The target is an RNA-binding protein from Candidatus Lokiarchaeota.

Target sequence: MCEFKIIKKNDGSQMLEDIVIISYDEKSELNLKDILGMGEIVTSALILDVNTLTQKCTIVEHPLIKDFISLITNLSENKTDKSEIDNIISKLEALKGDLKS

Starting antibody Fv, numbered sequentially along each chain: VH: QVQLVESGGGVVQPGRSLRLSCAASGFTFSDYHMHWIRQSPGKGLEWVAIISYDGNNQYYADSVKGRFTISRDNSKNTLYLQMNSLRAEDTAVYYCAKQKDTGGKAEYYMDVWGQGTTVTVSS VL: DIQMTQSPSTLSTSVGDRVTITCRASQSVRERLAWYQQKPGKAPKLLIYKADSLASGVPSRFSGSGSGTEFTLTISSLQPDDFATYYCQQGRLRWTFGQGTKLEIK

Structure prediction before any mutation:
């Protein structure tokens, strides 16, 4: 069984080890579980890399990731409504307003 | 009140087998991972084995792997340890223990322990 | 495996004293550290989990601190009921215990 160390790209730290289940749940949250079903749920994270040779899985966290995973998943299933899209647009506009040029 | 009661300890010769039982009460047994931990004179505490809440996954300490089998019967609220090919170094008090609820986080602590059952392996 | 080393092995002390026991891990366990109390002939009792969280029913004179490889258990004012042996345990994986610290009456 291939067991993974979970590396957080944000700061390079190892957050978990011996992880065998890596999945997004129905809330678009990343579930990381060992063989006993114990682990963590990372609310808004993207899987960047899975390397079975080094046994490392690299993730990145950002508040918008969950919203985008939910949107993309819903679009792929033809379940998106206009309000979900409007919510993401609002968050992107807020982010744009916070940026300094 | 959460309670764990071990039984089945005794004096046996090297190479023989024993089966320990742990009766659980006061909590929903099938919701929790369960452990066996042993304590020998002079060695202190040593984790022996864990079994998942549903009984489907088990881990063992290297010192007992291949000789001991942890199991559970959730319909009887009972945890078991089958100990085969017993050695003198297996002499200890054996405790069953309940995994502390951590909300599914990979943090392993034993929040309730039984009073233990003594296994003595000598010729 | 992660080795856990406690110090001191034995501590002679008096009622009312402040007691500190240390535990060192051979590699980082982050905050995944528990402390147990054991009296002769009794099972261990969970005192502290996650390095600094008190287990249910544990008196507030007990406290834990530390992260990574260095941890302490502190008893702020020792009571007669606190004379016992104390064990640390790393809760990360393949759960190893310290060798114990016996707290004796002086």

All structures and binding effects described here are computed predictions, not experimental findings.

## Variant 1

Is heavy-chain Ser52→Val + Gly104→Arg + light-chain Arg94→Tyr estimated to strengthen, weaken or preserve binding relative to the starting baseline?

Result: Weaken it, by this estimate. Heavy-chain Gly104 originally shares a backbone hydrogen bond with target Gly39, while heavy-chain Ser52 and light-chain Arg94 only graze target Leu36 and Asp18, respectively. The variant cannot be placed reliably, and no single substitution can be blamed.

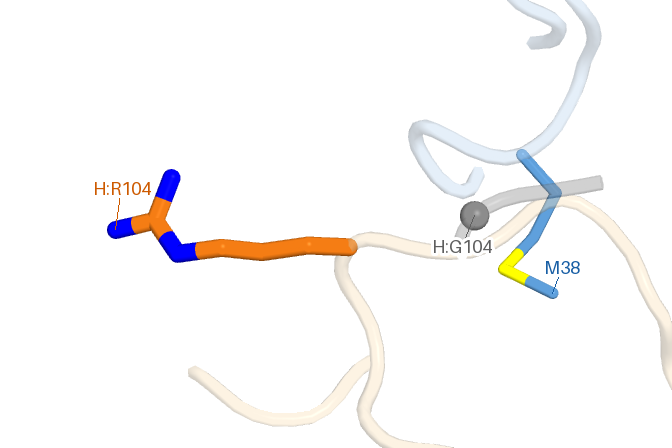
Heavy-chain Gly104→Arg is overlaid on the baseline pose near target Met38, with the old side chain gray, the new one orange and the target blue. Each close-up shows one of several predicted models, with close polar atoms joined by dashes; the text follows the consensus of the predictions, so the two can differ.

## Variant 2

Does heavy-chain Ile50→Tyr + Gly104→Tyr + Ala106→Thr compromise predicted binding?

Result: Yes, it does. In the baseline, heavy-chain Ile50 rests against target Leu36, and heavy-chain Ala106 against target Met38 and Gly39. Heavy-chain positions 104 and 106 both form backbone hydrogen bonds with that glycine. Larger side chains may crowd this close fit, although their placement is uncertain.

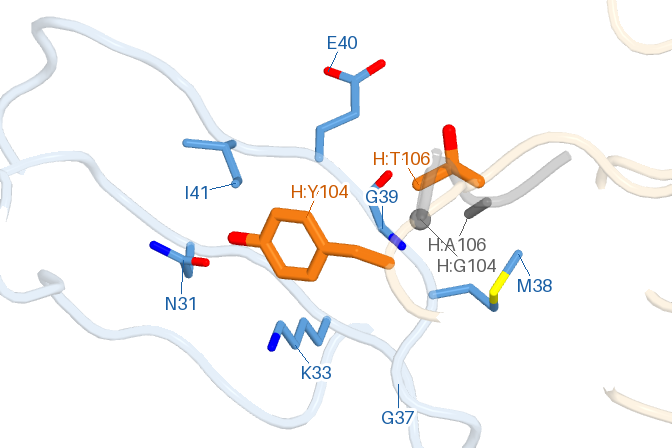
Heavy-chain Ala106→Thr + Gly104→Tyr is overlaid on the baseline pose near target Met38, Gly39 and Glu40.

## Variant 3

Does heavy-chain Tyr59→Trp retain, exceed or fall short of the baseline's predicted binding?

Result: It falls short. The tyrosine lies against target Ile35 and Leu36. Tryptophan is also aromatic, but its larger ring system may fit this hydrophobic patch poorly. No dependable structure emerges to confirm that.

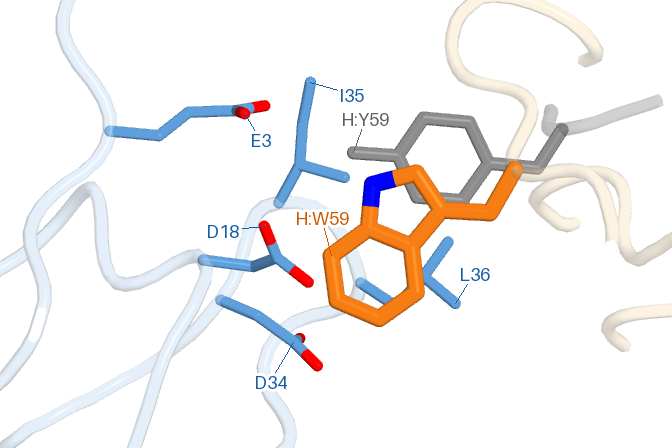
Heavy-chain Tyr59→Trp is shown with target Glu3, Asp18, Asp34, Ile35 and Leu36.

## Variant 4

With heavy-chain Asn57→Val + Tyr59→Ile + Gly104→Met, would the complex be more or less stable?

Result: Less stable, as modelled. Heavy-chain Asn57 hydrogen-bonds to the backbone of target Ile35, which valine's side chain cannot do. The variant also removes the ring beside target Ile35 and Leu36 and the flexible glycine paired with target Gly39. Any of these could matter, and the new arrangement is unresolved.

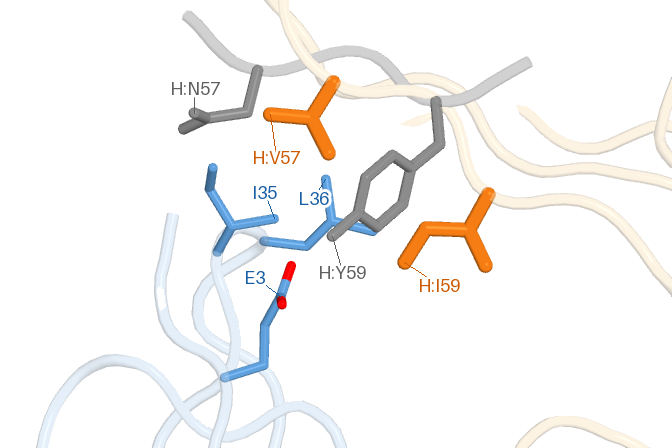
Heavy-chain Asn57→Val + Tyr59→Ile is shown with target Glu3, Ile35 and Leu36.

## Variant 5

Would heavy-chain Thr102→Asn + Lys105→Gln + light-chain Arg92→Ser strengthen, weaken or preserve binding?

Result: Weaken it, according to the prediction. Both original heavy-chain residues brush target Met38, and light-chain Arg92 forms a salt bridge with target Glu17. Two positive charges disappear beside an acidic surface, but without a trustworthy pose the cause remains open.

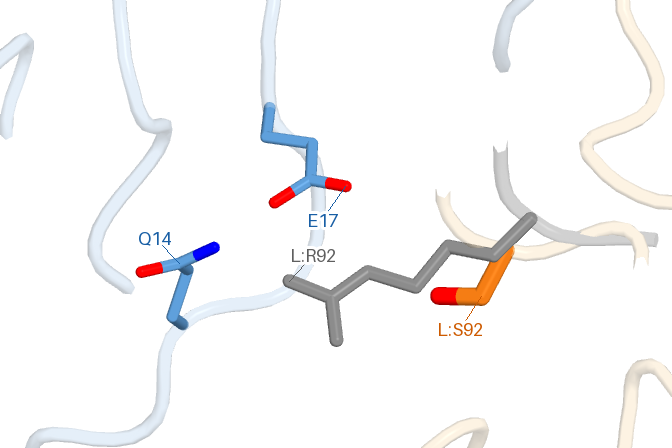
Light-chain Arg92→Ser is overlaid on the baseline pose near target Gln14 and Glu17.

## Variant 6

Is heavy-chain Lys105→Tyr + Ala106→Val + light-chain Arg92→Thr expected to compromise binding?

Result: Yes, it is. Heavy-chain Ala106 fits against target Met38 and Gly39, which heavy-chain Lys105 only skims. A branched valine might disturb the backbone pairing there, and threonine cannot keep the salt bridge to target Glu17. The variant's geometry is too uncertain to separate these effects.

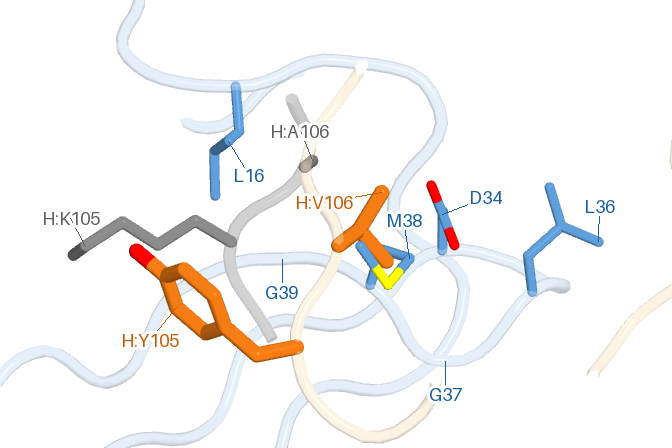
Heavy-chain Ala106→Val + Lys105→Tyr is overlaid on the baseline pose near target Leu36, Met38 and Gly39.

## Variant 7

Does computed binding with light-chain Arg32→Asn match, exceed or fall short of the baseline?

Result: It falls short. The arginine forms a salt bridge with target Glu40. Asparagine is shorter and neutral, so lost reach and charge are plausible causes, though its own contacts cannot be assigned with confidence.

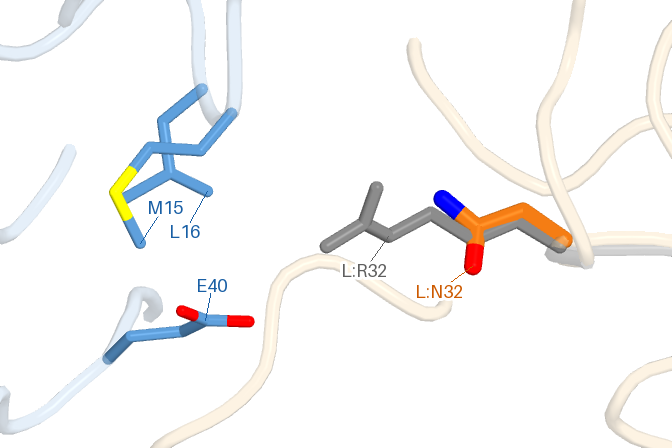
Light-chain Arg32→Asn is overlaid on the baseline pose near target Met15, Leu16 and Glu40.

## Variant 8

If light-chain Arg92→Asn went into the binder, would the complex be more or less stable?

Result: More stable, by prediction, and this variant becomes the baseline. The salt bridge to target Glu17 gives way to a glancing contact. Heavy-chain His33 also loses its packing against target Leu36, as do heavy-chain Asn57 and Tyr59 against target Ile35. These losses do not explain the gain, but they suggest that a modelled salt bridge is not always worth keeping.

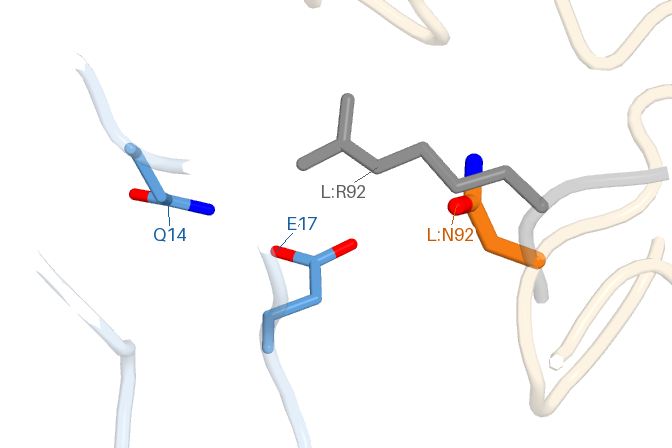
Light-chain Arg92→Asn is shown with target Gln14 and Glu17.

## Variant 9

Is heavy-chain Gln99→His + Gly103→Asp + Lys105→Gln likely to strengthen, weaken or preserve binding?

Result: Weaken it greatly, by this estimate. In the new baseline, heavy-chain Lys105 forms a salt bridge with target Glu40, heavy-chain Gln99 grazes target Met38, and heavy-chain Gly103 makes no consistent contact. Removing a positive charge while adding a negative one may disfavor this acidic site, but no reliable pose supports that inference.

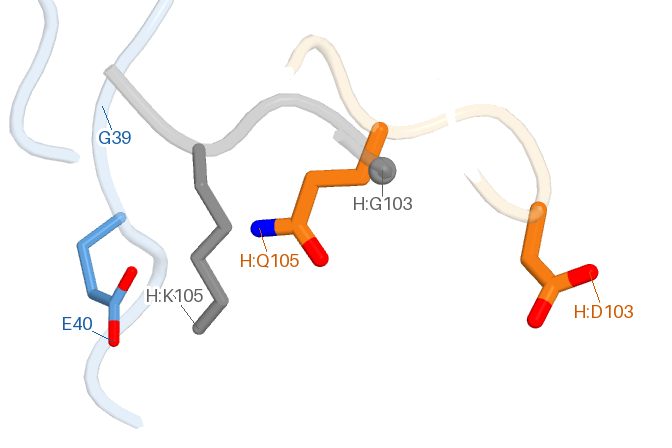
Heavy-chain Lys105→Gln + Gly103→Asp is overlaid on the baseline pose near target Gly39 and Glu40.

## Variant 10

Does heavy-chain Asn57→His + Gln99→His + light-chain Trp95→Ser compromise binding relative to the baseline?

Result: No, it is a large predicted improvement, and all three substitutions carry forward. Heavy-chain His57 packs against target Ile35 and heavy-chain His99 against target Met38, where their predecessors make only marginal contact. Light-chain position 95 has no steady contact before or after.

Elsewhere, heavy-chain Tyr59 regains target Ile35, and light-chain Leu93 settles against target Asp34 and Leu36. Target Leu36 loses its backbone hydrogen bond with heavy-chain His33 and its packing with heavy-chain Tyr108. The histidine rings may cover the hydrophobic side chains better, and removing tryptophan may let nearby loops shift, but the credit cannot be divided.

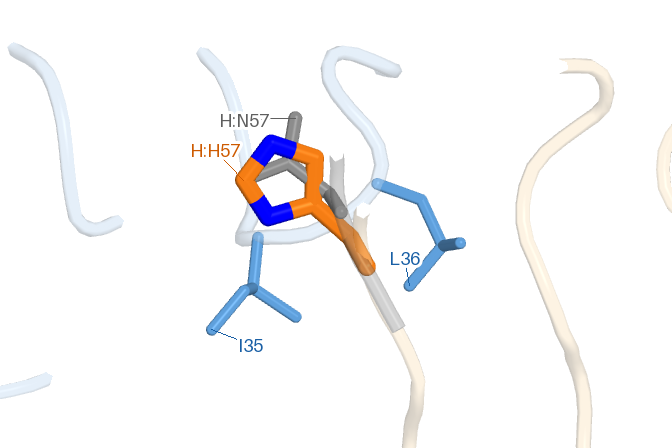
Heavy-chain Asn57→His is shown with target Ile35 and Leu36.

## Variant 11

Does light-chain Asn92→Ser retain, exceed or fall short of the baseline's modelled binding?

Result: It roughly retains it, and the baseline keeps asparagine. Packing against target Glu17 dwindles to a light touch. Light-chain Arg32 trades its hydrogen bond to the target Met15 backbone for a salt bridge with target Glu17, and heavy-chain Lys105 gains one with target Glu40. These changes may offset each other.

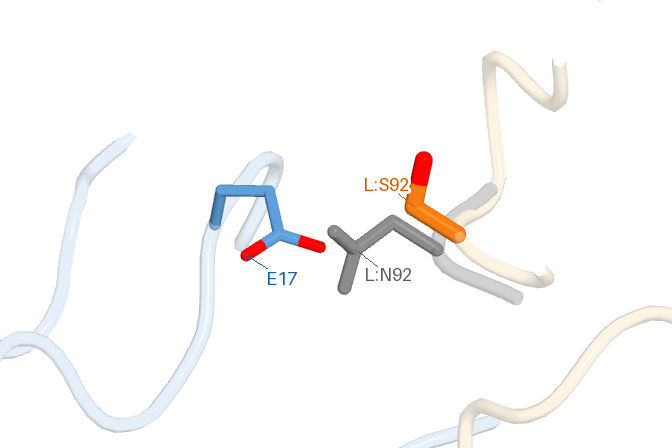
Light-chain Asn92→Ser is shown with target Glu17.

## Variant 12

Would heavy-chain Ile50→Leu + Ala106→Thr + light-chain Arg32→Glu make the complex more or less stable?

Result: Far less stable in the prediction, with a different pose. Heavy-chain position 50 moves from target Leu36 to Met38. Heavy-chain Thr106 meets target Lys33 and Gly39 but lacks alanine's backbone hydrogen bond. Light-chain position 32 loses its bond to the target Met15 backbone and finds no steady partner. Glutamate may be repelled by the acidic surface, though its effect is not isolated.

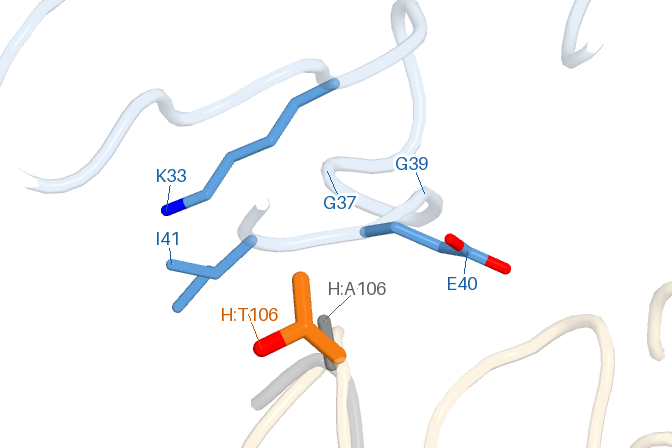
Heavy-chain Ala106→Thr is shown near target Lys33, Gly39 and Glu40, with the baseline binder overlaid on the variant's pose.

## Variant 13

Should heavy-chain Tyr59→Glu + Gly104→Asp + light-chain Leu93→Ile strengthen, weaken or preserve binding?

Result: Weaken it, by this estimate. Heavy-chain position 59 exchanges packing against target Ile35 for a negative charge near target Asp18. Heavy-chain Asp104 keeps the backbone bond to target Gly39, and light-chain Ile93 adds target Glu17 and Asp18 to leucine's contacts. Light-chain Arg30 and Arg32 gain salt bridges to target Glu40, and light-chain Arg94 gains a backbone hydrogen bond to target Glu17. Repulsion and the missing ring may outweigh these additions.

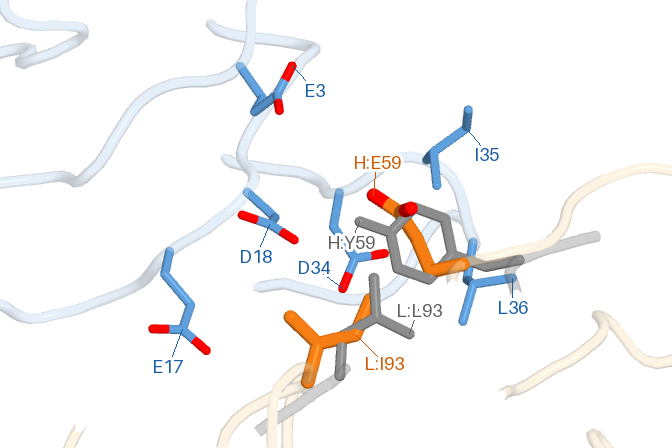
Light-chain Leu93→Ile + heavy-chain Tyr59→Glu is shown with target Glu17, Asp18, Asp34, Ile35 and Leu36.

## Variant 14

Does heavy-chain Tyr59→Trp + Tyr108→Arg + light-chain Asn92→Arg compromise predicted binding?

Result: Yes, severely. Heavy-chain Tyr108 hydrogen-bonds to target Asp34 and lies against target Met38, a dual role that arginine may not fill. The other substitutions, beside target Ile35 and Glu17, bring back residues that fare worse in the earlier single comparisons. All three could contribute, and the variant has no clear placement.

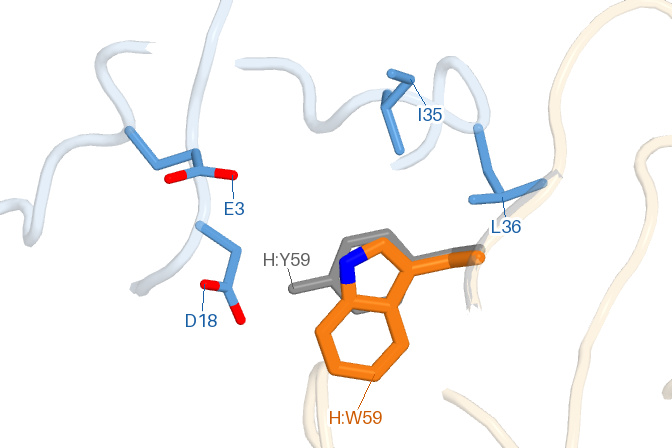
Heavy-chain Tyr59→Trp is overlaid on the baseline pose near target Glu3, Asp18, Ile35 and Leu36.

## Variant 15

Does heavy-chain Gly104→Ala + light-chain Asn92→His + Leu93→Thr retain, exceed or fall short of the baseline's expected binding?

Result: It falls far short. In that order, the original residues contact target Gly39, Glu17, and both Asp34 and Leu36. Alanine may restrict the heavy-chain loop, and threonine offers less hydrophobic surface than leucine. The modelled complex is too uncertain to test either idea.

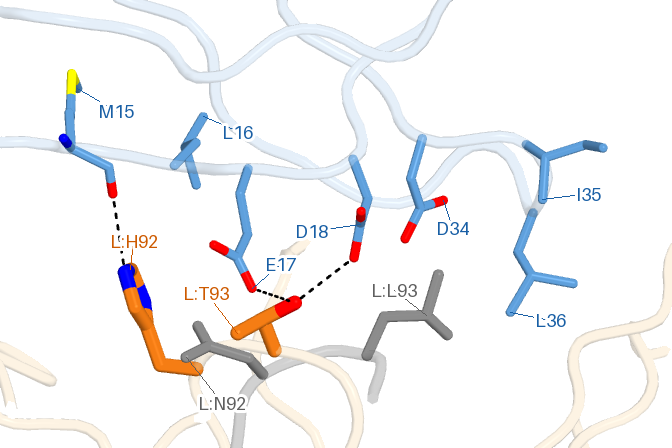
Light-chain Leu93→Thr + Asn92→His is shown with target Glu17, Asp18, Asp34 and Leu36.

## Variant 16

With light-chain Leu93→Met, would the complex be more or less stable?

Result: About equally stable, as computed, so leucine stays. Methionine keeps the contacts with target Asp34 and Leu36 and also reaches target Asp18 and Ile35. Either hydrophobic side chain appears to suit this spot, and the wider contact brings no clear benefit.

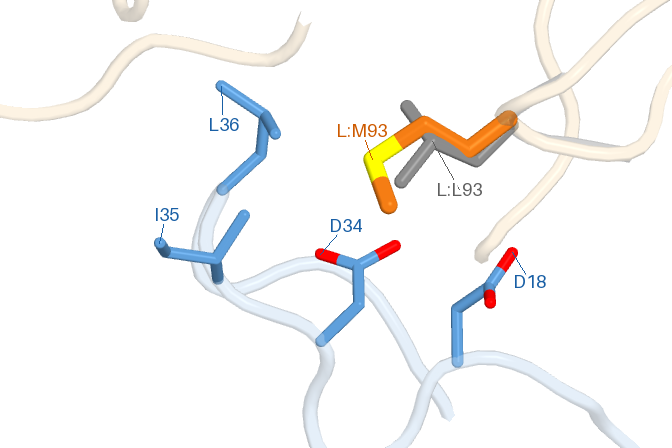
Light-chain Leu93→Met is shown with target Asp18, Asp34, Ile35 and Leu36.

## Which design comes out best?

Variant 10 does, carrying heavy-chain Asn57→His + Gln99→His + light-chain Arg92→Asn + Trp95→Ser. Its predicted binding is far better than the starting design's, and its interface is modelled with moderate confidence.

Final sequence: VH: QVQLVESGGGVVQPGRSLRLSCAASGFTFSDYHMHWIRQSPGKGLEWVAIISYDGNHQYYADSVKGRFTISRDNSKNTLYLQMNSLRAEDTAVYYCAKHKDTGGKAEYYMDVWGQGTTVTVSS VL: DIQMTQSPSTLSTSVGDRVTITCRASQSVRERLAWYQQKPGKAPKLLIYKADSLASGVPSRFSGSGSGTEFTLTISSLQPDDFATYYCQQGNLRSTFGQGTKLEIK

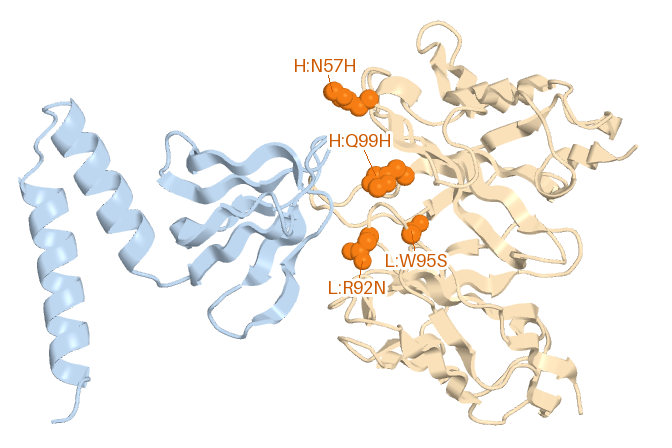
The final complex shows the target in pale blue and the binder in pale orange, with side chains that differ from the start as orange spheres.

## What does this target want from a binder?

The predictions favor rings and hydrophobic side chains around target Ile35, Leu36 and Met38. Heavy-chain His57 and Tyr59 cover the isoleucine, while heavy-chain Ile50 and light-chain Leu93 (or Met93) cover the leucine. Heavy-chain His33, His99, Ala106 and Tyr108 meet the methionine, with Tyr108 also hydrogen-bonding to target Asp34. The two new histidines are supported only as a set with light-chain Ser95.

Small residues appear safest at heavy-chain Gly104 and Ala106, whose backbones pair with target Gly39. Every variant that alters either fares worse, though always alongside other substitutions.

On the light chain, the predictions favor a long, positive arginine at position 32, within reach of target Met15 or Glu40, and a compact polar asparagine or serine at position 92, beside target Glu17. Light-chain Arg30 packs against target Met15, and light-chain Arg94 forms a salt bridge with target Asp18, though neither is tested alone.

The predictions argue directly against tryptophan at heavy-chain position 59, asparagine at light-chain position 32 and arginine at light-chain position 92. More tentatively, they favor keeping new acidic side chains away from this already acidic surface.